# Nanobody replacements against a CENP-V/GFA domain-containing protein

The target is a bacterial CENP-V/GFA domain-containing protein.

Target sequence: MIDTCAHTSPIALPLTGSCLCGAIAYELRSSPKAVSHCHCRICQKAHGAAFATYGSVPTKDLVFTQGQEQLRSFASSPGITRCFCQQCGSSLTWHSAHYAEGAWISVALATLDSELVVGGQRHVNRGVGMGWVDWE

Starting nanobody, numbered sequentially along the chain: EVQLVESGGGLVQPGGSLRLSCAASGFFIRTNSLAWVRQAPGKGLEWVATIKRFDGSTDYVDSVKGRFTISRDNAKKSLYLQMNSLRAEDTAVYYCAKLYSATDEIQSRGQGTLVTVSS

Modelled complex:
Amino acid sequence: MIDTCAHTSPIALPLTGSCLCGAIAYELRSSPKAVSHCHCRICQKAHGAAFATYGSVPTKDLVFTQGQEQLRSFASSPGITRCFCQQCGSSLTWHSAHYAEGAWISVALATLDSELVVGGQRHVNRGVGMGWVDWE
Amino acid sequence: EVQLVESGGGLVQPGGSLRLSCAASGFFIRTNSLAWVRQAPGKGLEWVATIKRFDGSTDYVDSVKGRFTISRDNAKKSLYLQMNSLRAEDTAVYYCAKLYSATDEIQSRGQGTLVTVSS
């Protein structure tokens, strides 16, 4: 029988994810932290969406298991790199070279194939969001 | 509307100092992360320094650590960059930038102020 520790961690590591076409696949060796729904114009354009959902892991915990050579990058601001699949365009990560000396990377959580349990999440940059989108 | 106006640039000899100012309007300084970025002739934008919203924690690109200090004055709605021990490589147009939360990507920037470090 599952003891008391098991009922607090319903999703086992590693988590897995992939791009739309499946050319790129990855694992997360720890649970994403700082989960946010970002409404900034850059996230909107990068994803073609009202907002993008990211969570962060230590850079060493994101491991590409297939197709890493299919990644392409874009320097969206000084020191900020966004990576996506060159075949299908799926946005996968963003990374800051200067935050915590690059020790953290953010993963587009909608590309996960595993289920995720999130302890907390927040919306950011809503003041610059799309005025025509209803949020209720 | 958000406005950022940089000033204080000029010609200075190597080893000299300058203080850049950024007058901000249309938003609250304390509730936004702000940065200085620069563009050397013929080069792309380089991040220089950030001051984080609320607690005011700071971070710098390695090449300026110990020489540059970012600061803000919430009452005067101003951001500053104190530049000491200037080098020729610091020659650039310096921009004050308002950052998006979480990603720290540039949301807005001013027109810039030129700093030339030359003998």

All structures and binding effects here are computed, and none has been tested experimentally.

## Tyr100→Lys

Does Tyr100→Lys, in the binder's CDR3 loop, improve predicted recognition of the target?

Result: No, predicted recognition worsens sharply. Tyr100 rests against target Cys40, Ile42, Asn125 and Val128 and hydrogen-bonds to the backbone of Arg41. The mutant cannot be placed reliably, perhaps because a flexible, charged chain is a poor substitute for a broad ring.

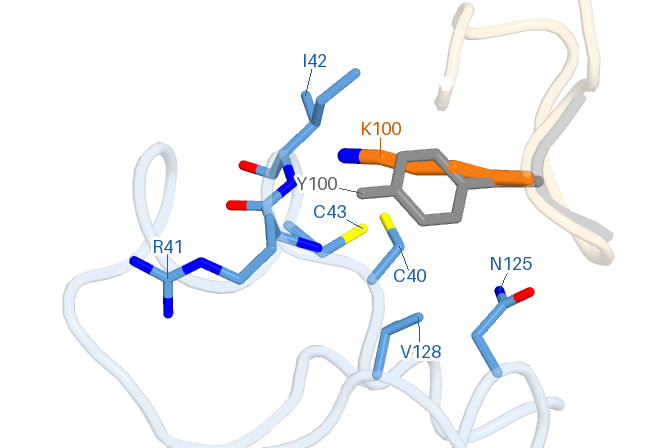
Tyr100→Lys overlaid on the parent pose near target Cys40, Ile42 and Asn125, with the old side chain gray, the new one orange and target residues blue. Throughout, dashed lines are the polar contacts of just the one model drawn; the discussion ignores those that don't recur across predictions.

## Glu105→Lys

Does Glu105→Lys in CDR3 make the modeled binder less effective?

Result: Yes, it is predicted to be far less effective. Glu105 forms a salt bridge with target Arg82, hydrogen-bonds to Ser76 and touches Ile42, Ser77 and Ile80. Lysine probably turns the charge attraction into repulsion, and no dependable complex emerges.

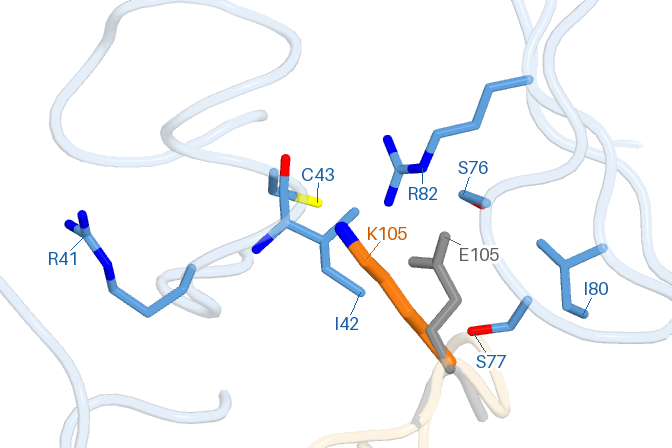
Glu105→Lys overlaid on the parent pose near target Ser76, Ser77 and Arg82.

## Glu105→Arg

What is the expected binding outcome of Glu105→Arg?

Result: Severely impaired binding is predicted. Arginine hydrogen-bonds readily, but like lysine it would bring a positive charge toward target Arg82. The model finds no convincing placement for this mutant.

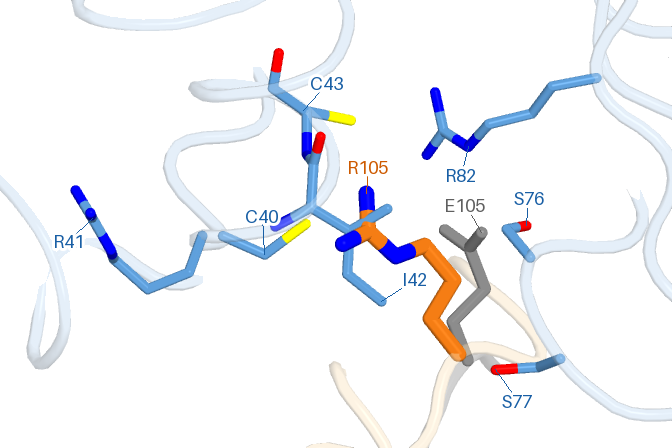
Glu105→Arg overlaid on the parent pose near target Ile42, Ser76 and Arg82.

## Ile106→Val

Would Ile106→Val in CDR3 be worth keeping?

Result: No, predicted binding declines. Ile106 lies against target Pro78 while its backbone hydrogen-bonds to Ser77. Valine is one carbon smaller and may cover the proline less well, though its pose is too uncertain to tell.

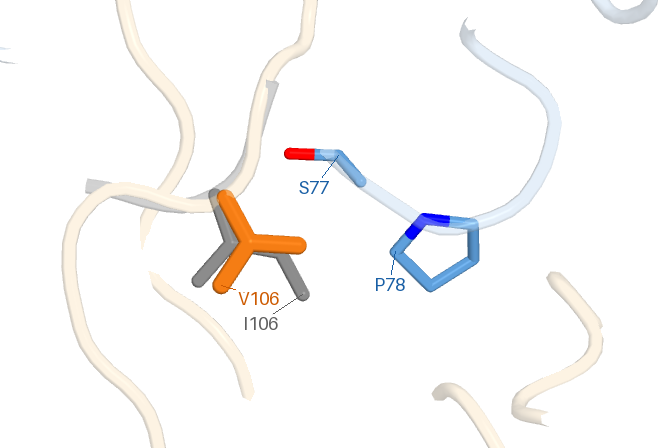
Ile106→Val beside target Ser77 and Pro78.

## Ser101→Gly + Glu105→Lys

How does Ser101→Gly + Glu105→Lys alter the interaction?

Result: The computed interaction is greatly diminished. In the parent sequence, Ser101's backbone hydrogen-bonds to target Asn125 and Glu105 pairs with target Arg82. The mutant has no reliable pose. The lysine is very damaging alone, so glycine's share is unclear.

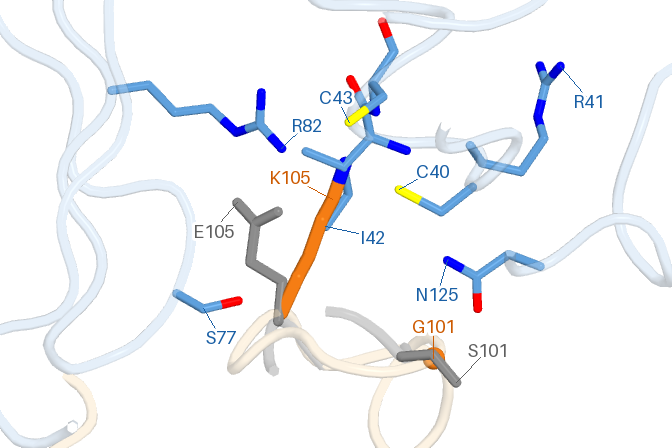
Ser101→Gly + Glu105→Lys overlaid on the parent pose near target Arg82 and Asn125.

## Thr103→Arg + Glu105→Asp

Does Thr103→Arg + Glu105→Asp improve recognition of the target?

Result: Yes, predicted recognition improves, and this becomes the parent sequence. Thr103 in CDR3 touches only target Trp94, whereas arginine also reaches Cys38, Cys43 and Tyr54 and hydrogen-bonds to target Ser106. Asp105 keeps the glutamate's contacts and adds hydrogen bonds to target Ser77 and Trp94, although binder Tyr100 loses its bond to target Arg41. This mutant alone cannot separate the two replacements' effects.

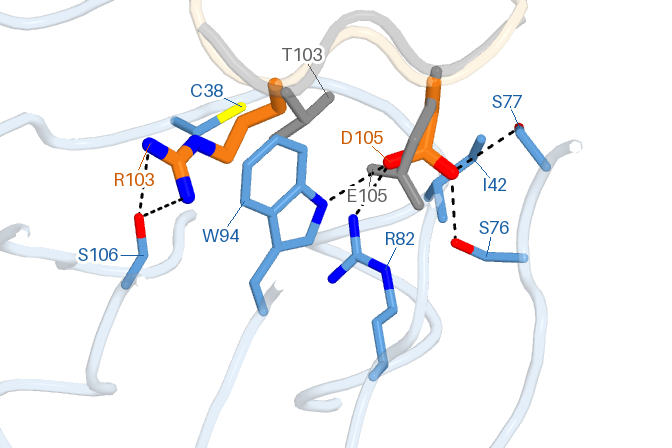
Thr103→Arg + Glu105→Asp among target Cys38, Arg82, Trp94 and Ser106.

## Tyr100→Val + Asp105→Ile

Does Tyr100→Val + Asp105→Ile make the binder less effective?

Result: Yes, predicted binding is much weaker. Valine lacks the ring that spans target Cys40, Ile42, Asn125 and Val128, and isoleucine cannot reproduce aspartate's salt bridge or side-chain hydrogen bonds. Either loss could explain why the model cannot settle on a complex.

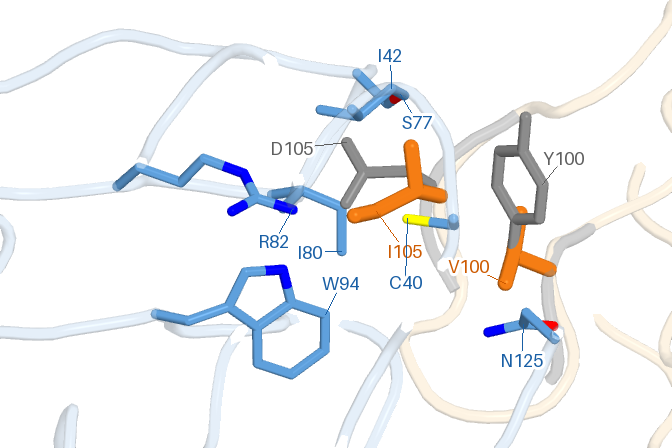
Tyr100→Val + Asp105→Ile overlaid on the parent pose near target Cys40, Ile42 and Arg82.

## Asp105→Glu

What binding outcome follows from Asp105→Glu?

Result: Improved binding is predicted, and the replacement is carried forward. Both acids pair with target Arg82 and hydrogen-bond to Ser76, Ser77 and Trp94, so the contacts do not explain the gain. The new parent sequence differs from the start only by Thr103→Arg, which shows that the arginine helps on its own.

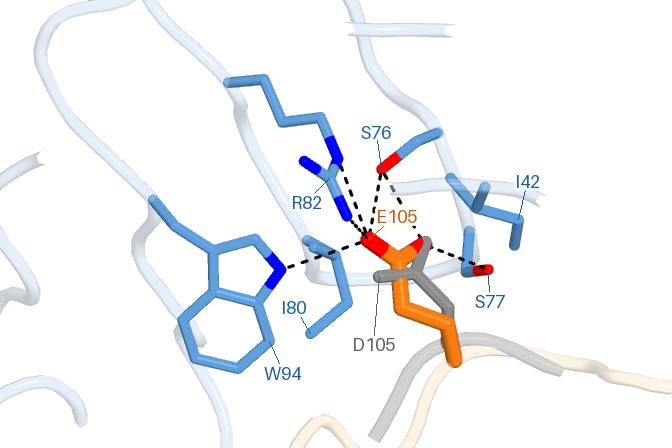
Asp105→Glu among target Ser76, Ser77, Arg82 and Trp94.

## Tyr100→Gln

If Tyr100→Gln were adopted, would it be worth keeping?

Result: No, predicted binding falls steeply. In this parent sequence, Tyr100 again hydrogen-bonds to the backbone of target Arg41, alongside its packing contacts. Glutamine gives no trustworthy pose, suggesting that a polar tip cannot make up for the ring.

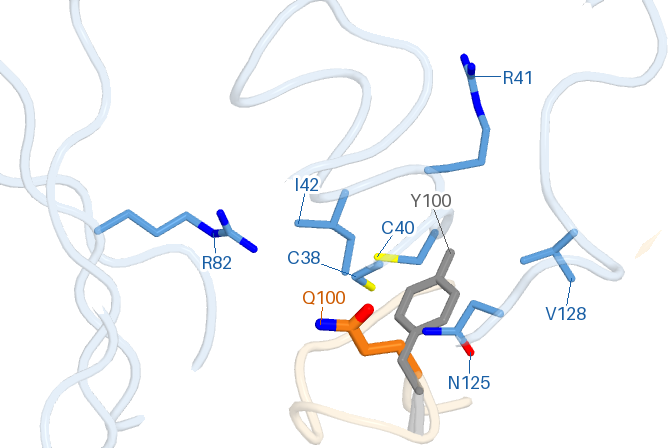
Tyr100→Gln near target Cys40, Arg41, Ile42 and Asn125.

## Ser101→Gly

How does Ser101→Gly alone change the interaction?

Result: The modeled interaction is greatly diminished. Glycine keeps the backbone hydrogen bond to target Asn125, but binder Arg103 loses its bond to target Ser106. Glycine's flexibility may unsettle the loop that positions the arginine.

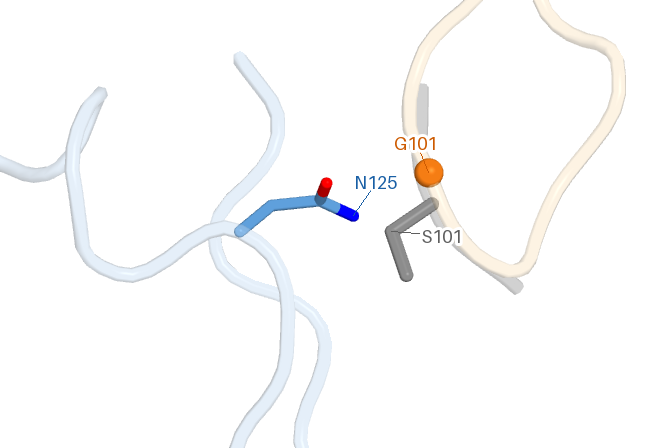
Ser101→Gly beside target Asn125.

## Tyr100→Met

Does Tyr100→Met confer better recognition of the target?

Result: No, predicted recognition worsens. Methionine still touches target Cys40 and Val128 but gives up Arg41, Ile42 and Asn125, so its hydrophobic chain seems only a partial substitute for the ring. A new hydrogen bond from binder Asp59 to the backbone of target Glu101 does not make up the difference.

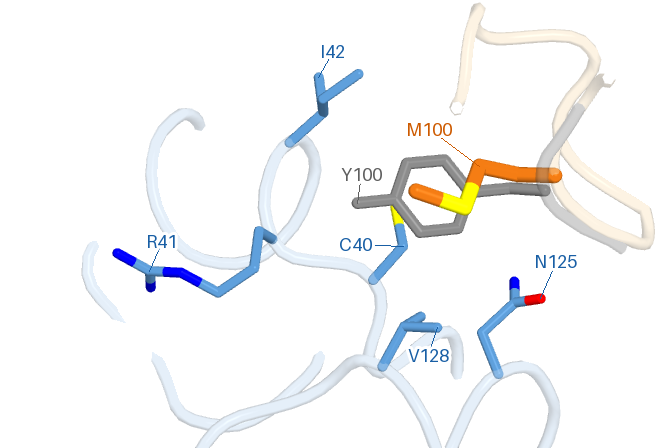
Tyr100→Met near target Cys40, Ile42, Asn125 and Val128.

## Asp59→Tyr

Does Asp59→Tyr in CDR2 render the binder less effective?

Result: No, it is predicted to be more effective, and Tyr59 joins the parent sequence. Aspartate only grazes target His98, while tyrosine sits against both His98 and Tyr99. These aromatic loop residues probably suit another ring better than a short acid.

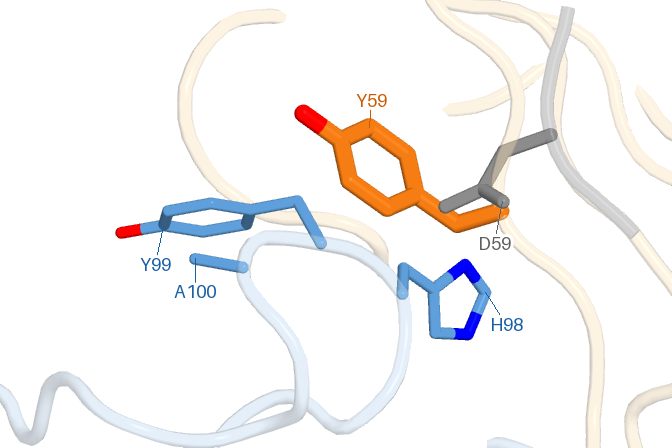
Asp59→Tyr beside target His98, Tyr99 and Ala100.

## Leu99→Asn

What is the binding outcome of Leu99→Asn in CDR3?

Result: Predicted binding is severely impaired. Leu99 has only a glancing contact with target His98, yet the mutant cannot be placed with confidence. Target contacts do not explain this, and the leucine may instead support the shape of CDR3.

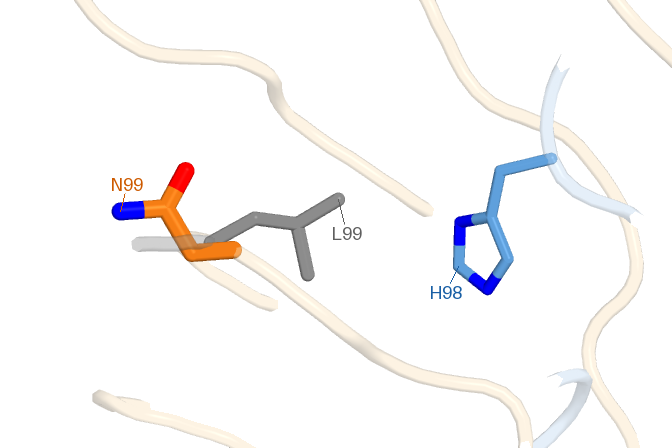
Leu99→Asn overlaid on the parent pose near target His98.

## Tyr59→Ser + Tyr100→Ile

Would Tyr59→Ser + Tyr100→Ile be worth adopting?

Result: No, computed binding drops sharply. Ser59 trades packing against target His98 and Tyr99 for a hydrogen bond to the His98 backbone, and Ile100 retains only target Cys40. Binder Ala102 also loses contact with target Val124, and Arg103 its bond to target Ser106. Removing either ring could contribute.

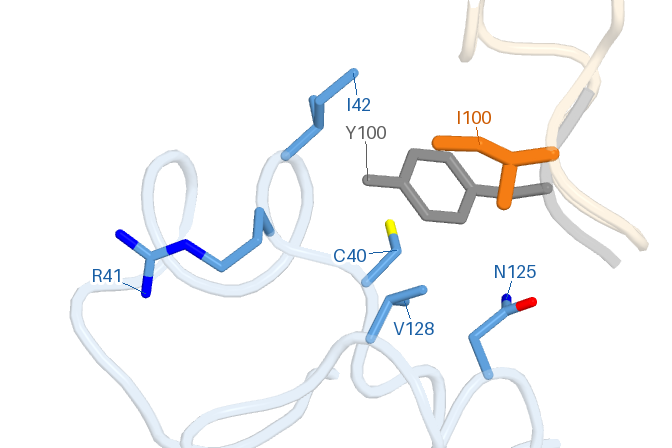
Tyr100→Ile near target Cys40, Ile42 and Asn125.

## Glu105→Ser + Ile106→Glu

How does Glu105→Ser + Ile106→Glu affect the interaction?

Result: The predicted interaction is much weaker, with no reliable pose. Serine cannot form the salt bridge to target Arg82, and Glu106 puts a charge where isoleucine meets target Pro78. An acid one position along apparently cannot stand in for Glu105.

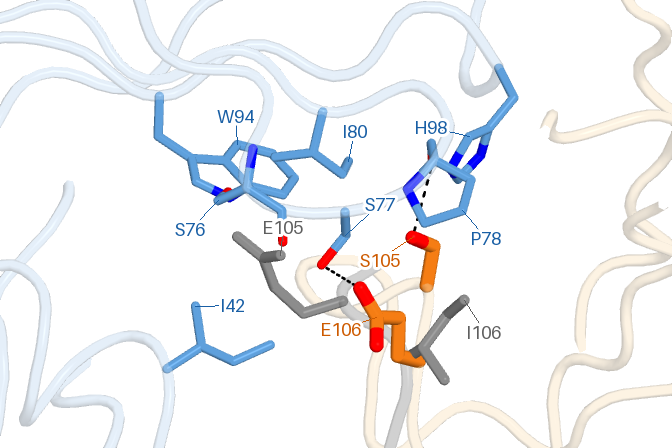
Glu105→Ser + Ile106→Glu near target Ser76, Ser77, Pro78 and Trp94.

## Thr50→Leu + Ile106→Tyr

Does Thr50→Leu + Ile106→Tyr improve recognition?

Result: No, predicted recognition is far worse. Thr50 in CDR2 touches and hydrogen-bonds to target His98, and leucine lacks its hydroxyl. Tyrosine may also be too bulky beside target Pro78. With an uncertain pose and two replacements, neither can be singled out.

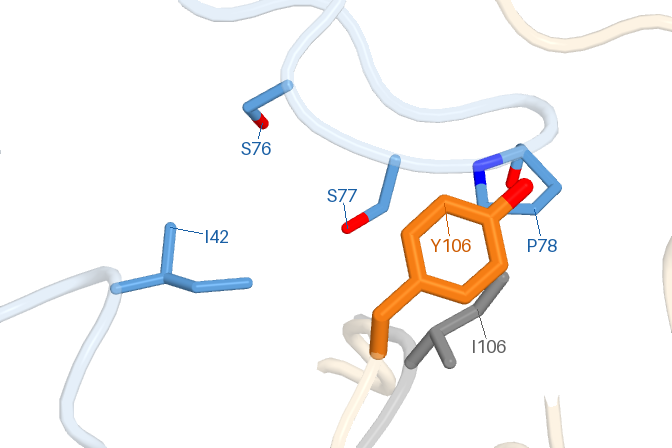
Ile106→Tyr near target Ser76, Ser77 and Pro78.

## Ile106→Thr

Does Ile106→Thr leave the binder less effective?

Result: Yes, it is expected to be far less effective. Threonine keeps no consistent hold on target Ser77 or Pro78. Binder Arg103 loses contact with target Cys43, and binder Asp104 its hydrogen bond to target Ser96. The smaller, polar side chain may let the loop shift, outweighing any relief as binder Arg53 parts from the like-charged target Arg122.

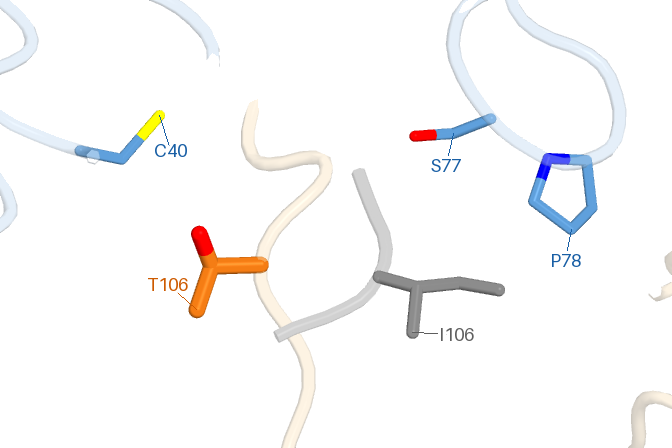
Ile106→Thr near target Cys40, Ser77 and Pro78.

## The final design: Asp59→Tyr + Thr103→Arg

The best design carries Asp59→Tyr + Thr103→Arg. Its interface is modeled with confidence, and it is predicted to bind far better than the start.

Final sequence: EVQLVESGGGLVQPGGSLRLSCAASGFFIRTNSLAWVRQAPGKGLEWVATIKRFDGSTYYVDSVKGRFTISRDNAKKSLYLQMNSLRAEDTAVYYCAKLYSARDEIQSRGQGTLVTVSS

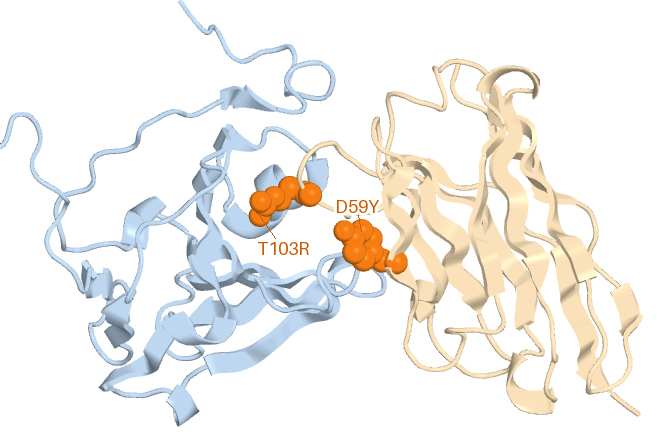
The final complex, with the target pale blue, the binder pale orange and the Asp59→Tyr + Thr103→Arg side chains as orange spheres.

## What this target wants from a binder

The predictions favor an interface carried by CDR3. Binder position 105 needs an acid facing target Arg82, with glutamate preferred over aspartate when Arg103 is present. Arginine at 103 reaches target Cys38, Cys43, Tyr54, Trp94 and Ser106. Tyrosine at 100 covers target Cys40, Ile42 and Asn125 and outperforms every alternative tried. Isoleucine at 106 suits target Pro78, which also meets binder framework residues Val37, Leu45 and Trp47. In CDR2, tyrosine at 59 adds packing against target His98 and Tyr99, while binder Thr50 hydrogen-bonds to the histidine.

The models argue against a positive charge at binder position 105, removing the ring at 100, or a smaller or polar residue at 106. They also disfavor glycine at 101 and asparagine at 99, where the original side chains contribute little direct contact but may hold the loop in shape.